The site on this bacterial pyridoxamine 5'-phosphate oxidase family protein posed a problem of mixed chemistry. Charged helices lay beside a proline-containing loop, so an antibody Fv had to accommodate acids, bases and nonpolar patches at close quarters.

Target: MGRPWTWRRAVDVQDFAEIKEEFDRRVQRIVWCSVATVDRKGRPRSRILHPIWEGTTGYIATGPDTLKAKHLAANPYVSLSYWDPKHEQVHVDARAEWVTDAADRRRIWELFKATPEPYGYDPAMIWKDGPDAPGFGVLKLTPWRIEVWALKDMATGVESRVWRG

Starting Fv: VH: QVQLVQSGAEVKKPGSSVKVSCKASGGTFDTHTISWVRQAPGQGLEYLGWIIHFSGLTKYNEKFKGRVTITADKSTSTAYMELSSLRSEDTAVYYCARDAGASKSSSNEDYWGQGTMVTVSS VL: DVVMTQSPLSLPVTLGQPASISCRSSQSNEYPYSMENLYWFQQRPGQSPRRLIYKVSNRDSGVPDRFSGSGSGTDFTLKISRVEAEDVGVYYCMQLLYFPVTFGQGTKLEIK

Predicted structure:
Amino acid sequence: MGRPWTWRRAVDVQDFAEIKEEFDRRVQRIVWCSVATVDRKGRPRSRILHPIWEGTTGYIATGPDTLKAKHLAANPYVSLSYWDPKHEQVHVDARAEWVTDAADRRRIWELFKATPEPYGYDPAMIWKDGPDAPGFGVLKLTPWRIEVWALKDMATGVESRVWRG
Amino acid sequence: QVQLVQSGAEVKKPGSSVKVSCKASGGTFDTHTISWVRQAPGQGLEYLGWIIHFSGLTKYNEKFKGRVTITADKSTSTAYMELSSLRSEDTAVYYCARDAGASKSSSNEDYWGQGTMVTVSS
Amino acid sequence: DVVMTQSPLSLPVTLGQPASISCRSSQSNEYPYSMENLYWFQQRPGQSPRRLIYKVSNRDSGVPDRFSGSGSGTDFTLKISRVEAEDVGVYYCMQLLYFPVTFGQGTKLEIK
């Protein structure tokens, strides 16, 4: 017998489609998440970032001259947490890599720009010289674990669901 | 000059489905957001959802959850909206629109299709 | 869902006189430092809608400068400084900060 209010059971799902609707709904509504990186001594550091997701692939527009970029050069793994006041949650553990292909970076620029606010935004607000500017970086997130859960699920006996990449 | 051309009017029975097309001419949908909006007779505008044409990323109004599907055909610059399990209250003019609510700076115009009347009656 | 309430719903105006349309949101912006995503559309008789104003106060390309938008929080206004015959139609506000996107009921502008 566990501590039901602080412990939840997780159930692995075999197909992302089983959680896709709830994943998409939450990441598109919550928008901003905490992203943890790890320094060379294994200590975590987090910040708030704004991914856009195409299926299970995430993209973050961010600068390559940051502390997170230094962490990722040594350890490419990240942990992301989405939370809102209704306690709806998404947790993603992923490998992050910089998008080096210019055409791919331009595609992601257009994805952010085309996506309606607040989920999208015009990257030119930050990178005035366009998608080829040296300060414009794109991180591609490839999850190995995605979990969806909400406090209401505990009250109704619904287990958290975990998809593994 | 960009023009959005929609498929023709349809009369449908309750419980069936309708699929409305929206084709761009004189321009592209490639990097643009296509919205779907409907207007019941004598009433205001109601938003159904959007698609980003080149990526296929969509977002739907949860009021229509499970009944609306928005898709794109990149090779023909055509977007589609399908509404299933039709009811009499779905009788409306259905519009597609390019860039009506996109995250853009200033200066663009939105473009709307001519509308497609869908009538649901037994 | 965010309810957008327009006032008035019917607006008869004498040619050349000003017109003012109010739009009130049931929810204010809870995203600090986020831009207001309040839009105004015009639908002339027998035509599709057309965007006039984006993000509260910015006129779309080709929109005459007699149209202006203002407001913040929950209260927004579209003004026409001198109504012309071509301005006849229905005007809608729209918010897209809180999904789903919602419109006001519409304001029918007519020439007396």
């Amino acid at each position: 017998m566990g501590r039901p209010w602080t412990w939840r059971r997780a159930v692995d799902v075999q197909d992302f489609a089983e959680i896709k609707e709830e994943f998409d709904r939450r990441v598109q509504r919550i928008v901003w998440c905490s992203v943890a990186t790890v320094d060379r001594k294994g200590r975590p550091r987090s910040r708030i970032l704004h991914p856009i997701w195409e299926g299970t692939t995430g993209y973050i527009a961010t600068g390559p001259d940051t502390l997170k970029a230094k962490h990722l050069a040594a350890n490419p793994y990240v942990s992301l947490s989405y939370w809102d006041p209704k306690h709806e949650q998404v947790h993603v553990d992923a490998r992050a890599e910089w998008v080096t292909d210019a055409a791919d970076r331009r595609r992601i620029w257009e994805l952010f720009k085309a996506t309606p606010e607040p989920y999208g935004y015009d990257p030119a607000m930050i990178w005035k010289d366009g998608p080829d500017a040296p300060g414009f970086g794109v991180l591609k997130l490839t999850p190995w674990r995605i979990e969806v859960w909400a406090l209401k699920d505990m009250a109704t006996g619904v287990e958290s669901r975990v998809w593994r990449g | 000059q960009v023009q959005l051309v929609q498929s023709g009017a349809e009369v449908k029975k309750p419980g069936s489905s309708v699929k409305v097309s929206c084709k761009a001419s004189g321009g592209t949908f490639d990097t643009h957001t296509i919205s779907w909006v409907r207007q019941a007779p004598g009433q205001g505008l109601e938003y159904l959802g959007w698609i980003i044409h080149f990526s296929g990323l969509t977002k739907y109004n949860e009021k229509f959850k499970g009944r609306v599907t928005i898709t794109a055909d990149k090779s023909t610059s055509t977007a589609y909206m399908e509404l299933s399990s039709l009811r009499s209250e779905d009788t409306a003019v259905y519009y597609c629109a390019r860039d009506a609510g996109a995250s853009k700076s200033s200066s663009n115009e939105d473009y709307w299709g001519q509308g497609t009347m869908v009538t649901v009656s037994s | 869902d965010v309810v957008m309430t327009q006032s008035p719903l019917s607006l008869p105006v004498t040619l050349g006189q000003p017109a003012s349309i109010s739009c009130r949101s049931s929810q204010s912006n809870e995203y600090p430092y986020s831009m207001e995503n309040l839009y105004w559309f015009q639908q002339r008789p027998g035509q599709s809608p057309r965007r006039l104003i984006y993000k509260v106060s910015n006129r779309d390309s080709g929109v005459p400068d007699r149209f202006s938008g203002s407001g913040s929080g929950t209260d927004f206004t579209l003004k026409i400084s001198r109504v012309e015959a071509e301005d006849v139609g229905v005007y809608y506000c729209m918010q897209l900060l809180y999904f789903p996107v919602t419109f006001g009921q519409g304001t029918k502008l007519e020439i007396k």

Numbering runs sequentially along each chain rather than following an antibody scheme. All structures and outcomes here were computed, and remain plausible predictions untested by experiment.

## Candidate 1: CDR-H2

Heavy-chain S55A+T58L replaced a serine that grazed target Glu54, Arg107 and Leu111, and a threonine that brushed target Gln28. By the score, the pair was far inferior to the starting baseline. No reliable complex emerged. Both mutations removed hydroxyls near polar groups, which may have mattered, but their effects could not be separated.

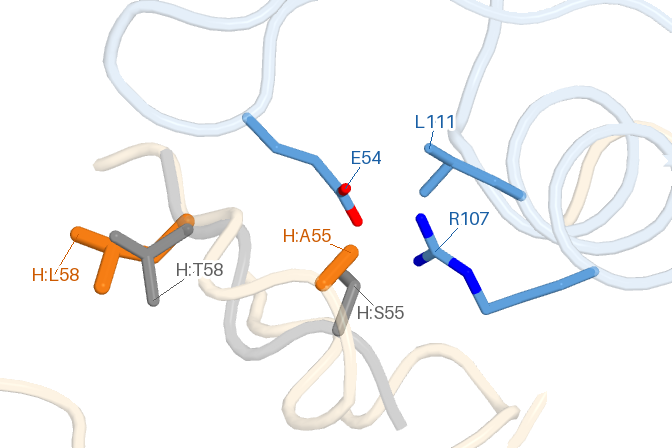
Heavy-chain S55A+T58L with target Glu54, Arg107 and Leu111, showing old side chains in gray, new ones in orange and target residues in blue. Only one of the repeated predictions is pictured each time, with dashes for its possible hydrogen bonds; only those that persist from model to model count as bonds in the text.

## Candidate 2: CDR-H2, H3 and L1

Heavy-chain S55H+S103K came with light-chain Y31Q. Heavy-chain Ser55 had only those faint contacts, whereas Ser103 hydrogen-bonded to the backbone of target Thr115 and Glu117 and lay against Tyr121. Light-chain Tyr31 skimmed target Arg29.

This candidate scored as far inferior and could not be placed confidently. Replacing two serines with bulkier residues may have crowded the interface.

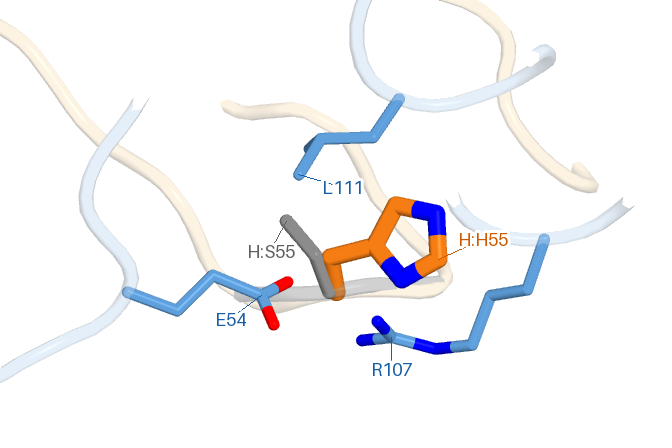
Heavy-chain S55H laid onto the earlier pose, with target Glu54, Arg107 and Leu111.

## Candidate 3: CDR-H3 and L3

Heavy-chain G101N+A102G changed residues that lightly touched target Pro116 and Ala114, respectively. Light-chain L96S replaced a leucine skirting target Pro116, Glu117 and Pro118.

The trio was superior by the score and became the baseline. Heavy-chain Asn101 still only grazed target Pro116, heavy-chain Gly102 made no lasting contact, and light-chain Ser96 brushed target Glu117 and Pro118. These contacts did not explain the gain.

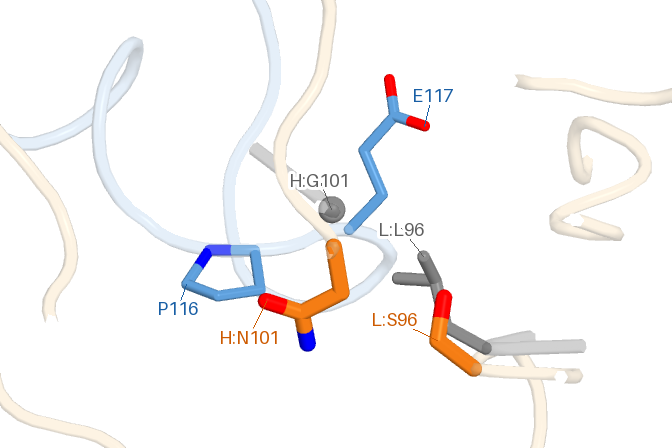
Light-chain L96S and heavy-chain G101N with target Pro116 and Glu117.

## Candidate 4: CDR-H3 and L3

Heavy-chain N101L and light-chain S96A made both marginal contacts with the target's Pro116–Pro118 loop nonpolar. The score was essentially level, so the baseline stayed. Heavy-chain Leu101 settled against target Pro116, and heavy-chain Ser105 gained a hydrogen bond to target Asp122. The extra packing apparently offered no net advantage over the polar residues.

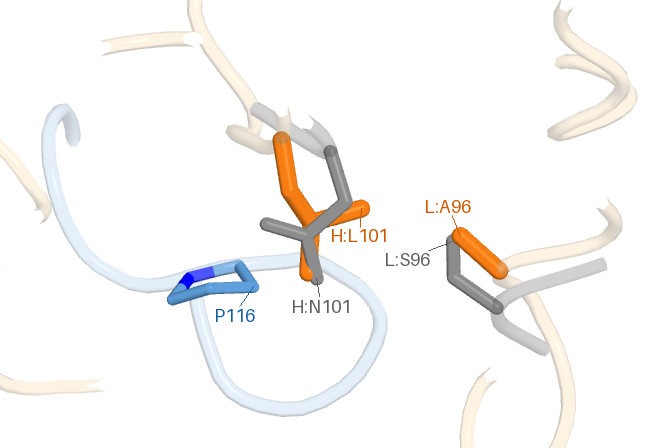
Light-chain S96A and heavy-chain N101L with target Pro116.

## Candidate 5: CDR-H2 and H3

Heavy-chain I52L+S103I altered an isoleucine resting on target Ala114 and Thr115, and a serine that by now only grazed target Lys113. The result was far inferior by the score, with no dependable pose. Leucine's different branching may have fitted poorly, or the added bulk in CDR-H3 may have interfered.

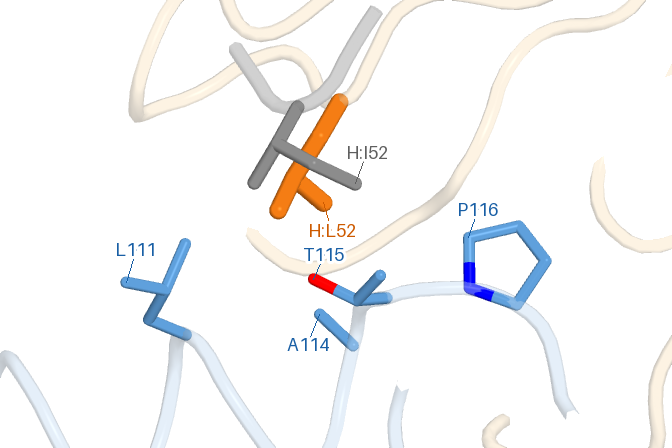
Heavy-chain I52L with target Leu111, Ala114, Thr115 and Pro116.

## Candidate 6: CDR-H1

Heavy-chain T31K put a positive charge where threonine lay against target Glu110. It scored about even with the baseline and was not kept. Lysine preserved the packing without forming a salt bridge, perhaps explaining why the charge added little. Heavy-chain Ser105 and Ser106 gained hydrogen bonds to target Asp122 and Lys113, respectively.

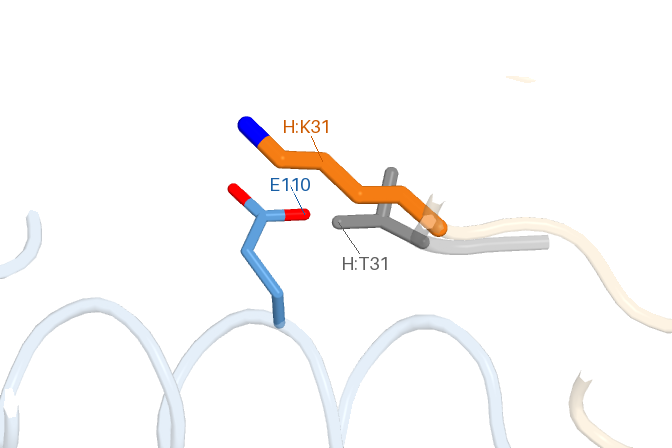
Heavy-chain T31K with target Glu110.

## Candidate 7: CDR-H1, H2 and L1

Heavy-chain T31L+F54V accompanied light-chain M35V. The threonine had contacted target Glu110, the phenylalanine had covered target Arg107, Glu110 and Leu111, and the methionine had no regular partner.

By the score, this was far inferior. Heavy-chain Leu31 took over those three helix residues, but neither valine held a contact. Heavy-chain Leu57 and Ser103 gained packing, while heavy-chain Ile52, Ser55 and Glu62 lost interactions with target Thr115, Glu54 and Arg25, respectively. Valine was plausibly too short to replace the aromatic ring, although that mutation was not isolated.

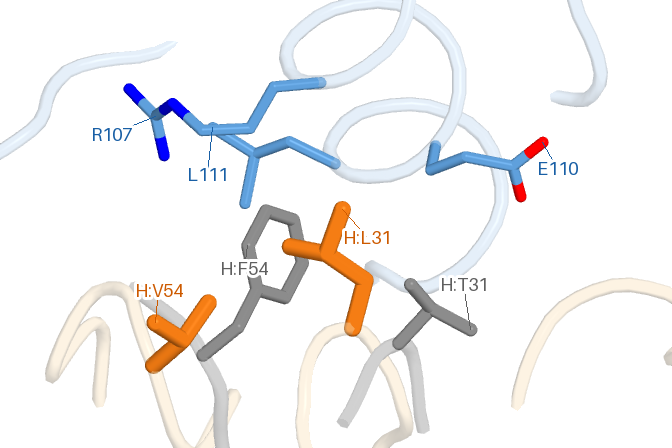
Heavy-chain T31L+F54V with target Arg107, Glu110 and Leu111.

## Candidate 8: CDR-H1 and H3

Heavy-chain T33G+S105D replaced a threonine that hydrogen-bonded to the target's Ala114 backbone and leaned on Pro116. The serine had rested against target Lys113, bonding to it through its own backbone.

The candidate proved far inferior by the score and gave no trustworthy pose. Glycine left no side chain to meet the proline, a possible cause, though aspartate could also have disturbed CDR-H3.

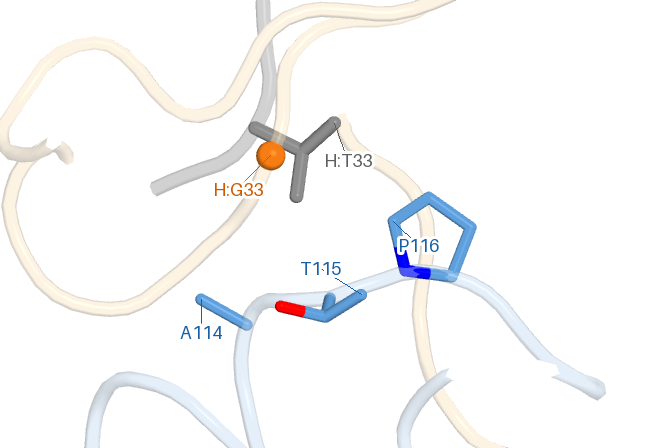
Heavy-chain T33G with target Ala114, Thr115 and Pro116.

## Candidate 9: CDR-L1

Light-chain Y33F removed the hydroxyl from a ring that just reached target Trp32. The score hardly moved, and tyrosine was retained. Phenylalanine made the same glancing contact, suggesting that the hydroxyl contributed little.

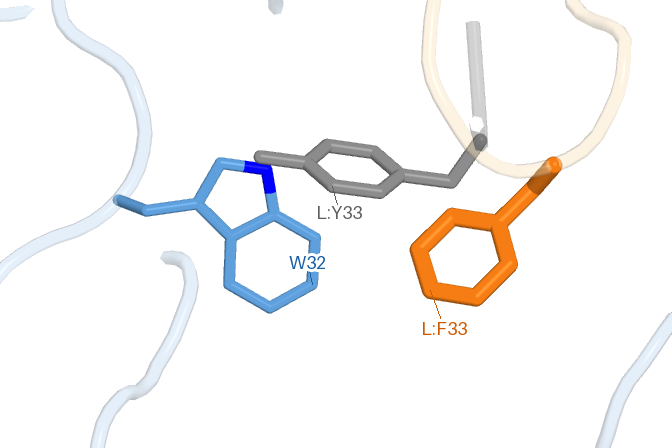
Light-chain Y33F with target Trp32.

## Candidate 10: CDR-H2, H3 and L1

Heavy-chain L57G+N101D was combined with light-chain N37I. The leucine had loosely bordered target Gln28, Ile52, Trp53, Leu111, Thr115 and Tyr119. The heavy-chain asparagine had grazed target Pro116, and the light-chain one target Glu117.

The combination was inferior by the score. Glycine lost contact, aspartate still brushed target Pro116, and isoleucine pressed against target Glu117 and Pro118. Heavy-chain Ile52, Ser55 and Glu62 lost interactions with target Ala114, Glu54 and Arg25, respectively. Removing leucine may have loosened CDR-H2, and a new acid near the target's Glu117 loop may have been unwelcome.

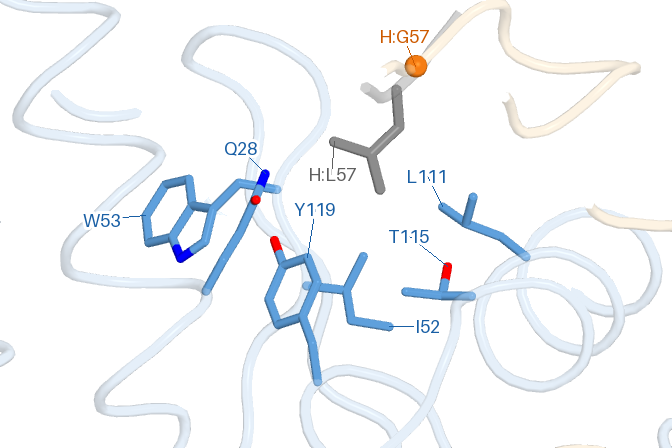
Heavy-chain L57G with target Gln28, Ile52, Trp53, Leu111, Thr115 and Tyr119.

## Candidate 11: CDR-H2 and H3

Heavy-chain L57K+T58H+S105D changed that same loosely seated leucine, plus two residues whose backbones hydrogen-bonded to target Gln28 and Lys113, respectively. The score marked it as far inferior, and its placement was uncertain. Lysine may have suited the leucine's partly nonpolar surroundings poorly, but S105D, shared with candidate 8, was another suspect.

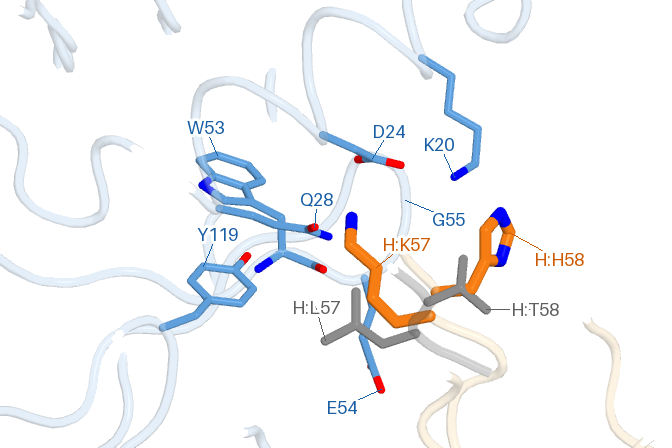
Heavy-chain L57K+T58H laid onto the earlier pose, with target Lys20, Asp24, Gln28, Trp53, Glu54, Gly55 and Tyr119.

## Candidate 12: CDR-H1, H2 and H3

Heavy-chain T33A+T58E+S105G replaced the hydrogen-bonding partners of target Ala114, Gln28 and Lys113, respectively. It came out inferior by the score.

Alanine still met target Pro116, glutamate only grazed target Gln28, and glycine lost contact. The pose shifted: heavy-chain Thr31 and Phe54 came off target Glu110, the latter also leaving target Arg107, while heavy-chain Trp50, Phe54 and Asn101 found new contacts. That rearrangement probably cost more than it returned, though no single mutation could be blamed.

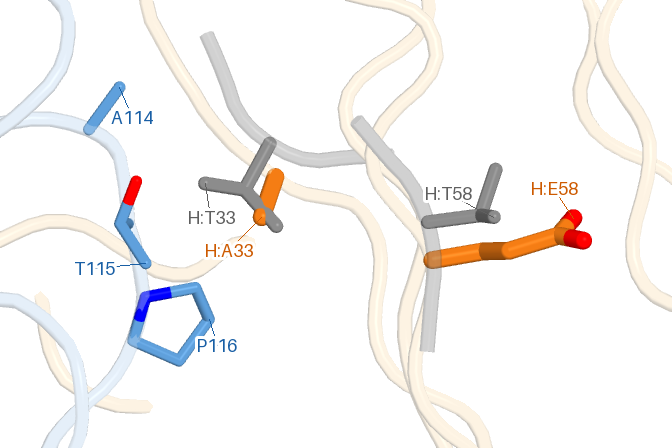
Heavy-chain T33A+T58E with target Ala114, Thr115 and Pro116.

## Candidate 13: CDR-H2

Heavy-chain S55Q lengthened a side chain that, in this baseline, hydrogen-bonded to target Glu54. This lone mutation was far inferior by the score and left no convincing complex. Together with the alanine and histidine combinations, it suggested that the position needed both small size and a hydroxyl.

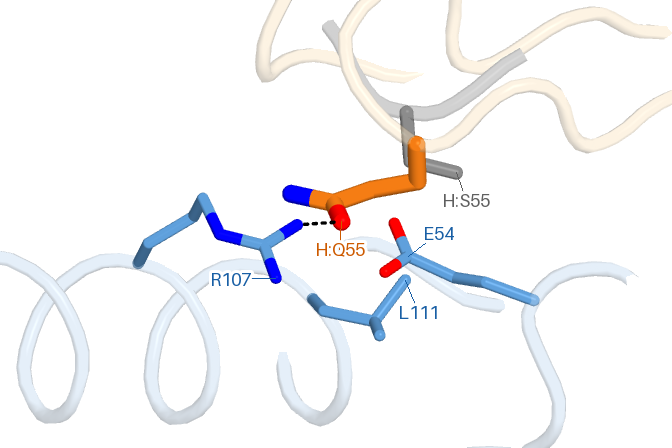
Heavy-chain S55Q with target Glu54, Arg107 and Leu111.

## Candidate 14: CDR-L1

Light-chain P32Y replaced a proline that had no persistent target contact. Superior by the score, it became the baseline. Tyrosine hydrogen-bonded to the backbone of target Arg29 and nestled against target Trp32 and Pro118, while light-chain Met35 also reached that proline. The gain likely came from a ring bridging two nonpolar surfaces, perhaps helped by releasing proline's constraint on CDR-L1.

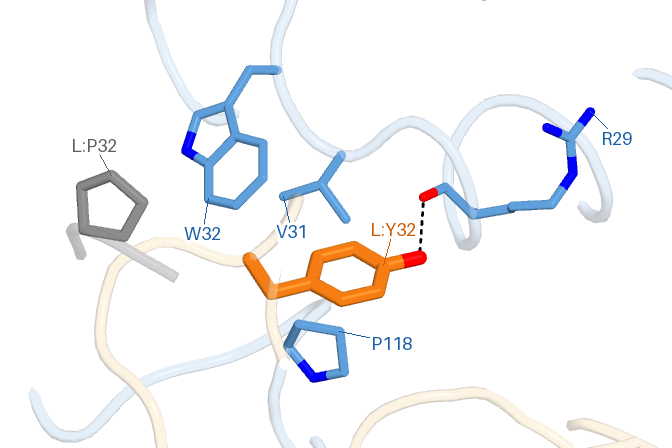
Light-chain P32Y, with the old binder laid onto the new pose, beside target Arg29, Val31, Trp32 and Pro118.

## Candidate 15: CDR-H1 and H3

Heavy-chain T33A+D99V changed the threonine that bonded to the target's Ala114 backbone and touched Pro116, along with an aspartate lacking any stable target contact. The pair was superior by the score and was carried forward.

Alanine kept the proline contact and bonded backbone to backbone with target Ala114. Valine made no lasting contact, but heavy-chain Phe54 gained packing with target Ala114, and heavy-chain Asn101 bonded to the target's Thr115 backbone and closed onto Pro116. Valine may have reshaped CDR-H3 indirectly. Neither mutation was tested alone, and T33A had also appeared in an inferior candidate, so the credit belonged to the pair.

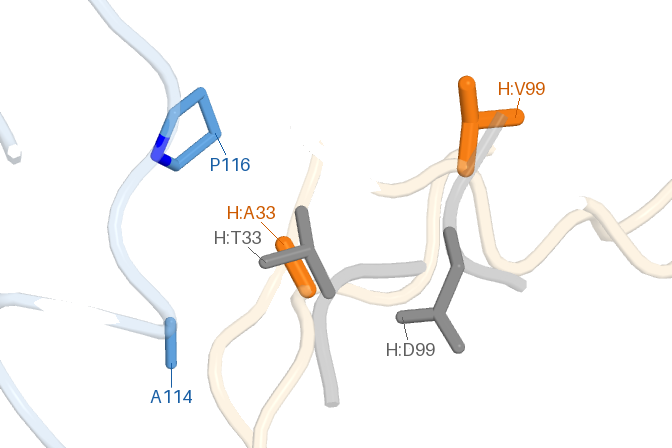
Heavy-chain T33A+D99V with target Ala114 and Pro116.

## What the predictions favored

Candidate 15 was the best overall, far superior to the start by the score, with a confidently modelled interface. It carried heavy-chain T33A+D99V+G101N+A102G and light-chain P32Y+L96S.

Final Fv: VH: QVQLVQSGAEVKKPGSSVKVSCKASGGTFDTHAISWVRQAPGQGLEYLGWIIHFSGLTKYNEKFKGRVTITADKSTSTAYMELSSLRSEDTAVYYCARVANGSKSSSNEDYWGQGTMVTVSS VL: DVVMTQSPLSLPVTLGQPASISCRSSQSNEYYYSMENLYWFQQRPGQSPRRLIYKVSNRDSGVPDRFSGSGSGTDFTLKISRVEAEDVGVYYCMQSLYFPVTFGQGTKLEIK

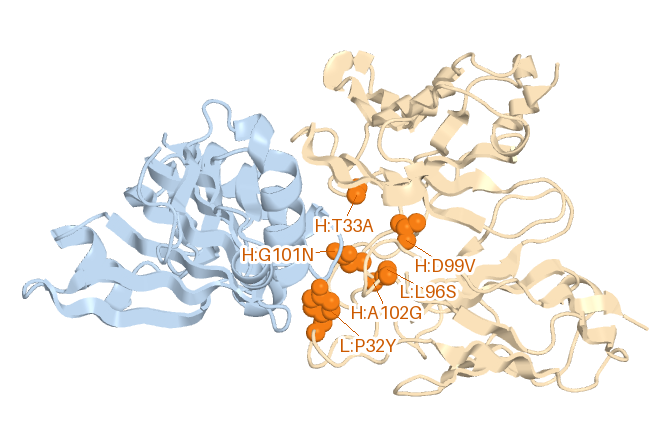
The final complex, with the target pale blue, the binder pale orange and side chains differing from the start as orange spheres.

On the heavy chain, the predictions favored aromatic Phe54 and branched Ile52 against the target surface around Leu111 and Ala114, flanked by small hydroxyl residues: Thr31 for target Glu110 and Ser55 for target Glu54. Heavy-chain Ala33, Trp50 and Asn101 surrounded target Pro116, with the asparagine also hydrogen-bonding to the loop's backbone.

On the light chain, they favored aromatic Tyr31 and Tyr32 against target Trp32, nonpolar Met35 against target Pro118, and polar Asn37 and basic Lys55 around target Glu117. At the edge, heavy-chain Lys65 formed a salt bridge with target Glu21, although heavy-chain Glu62 left a like charge nearby.

The clearest thing to avoid was enlarging heavy-chain Ser55. With less certainty, because the mutations came in groups, the predictions also disfavored shrinking heavy-chain Phe54, replacing its neighbors Ile52 or Leu57, or giving that chain glycine at 33, bulk at 103 or aspartate at 105.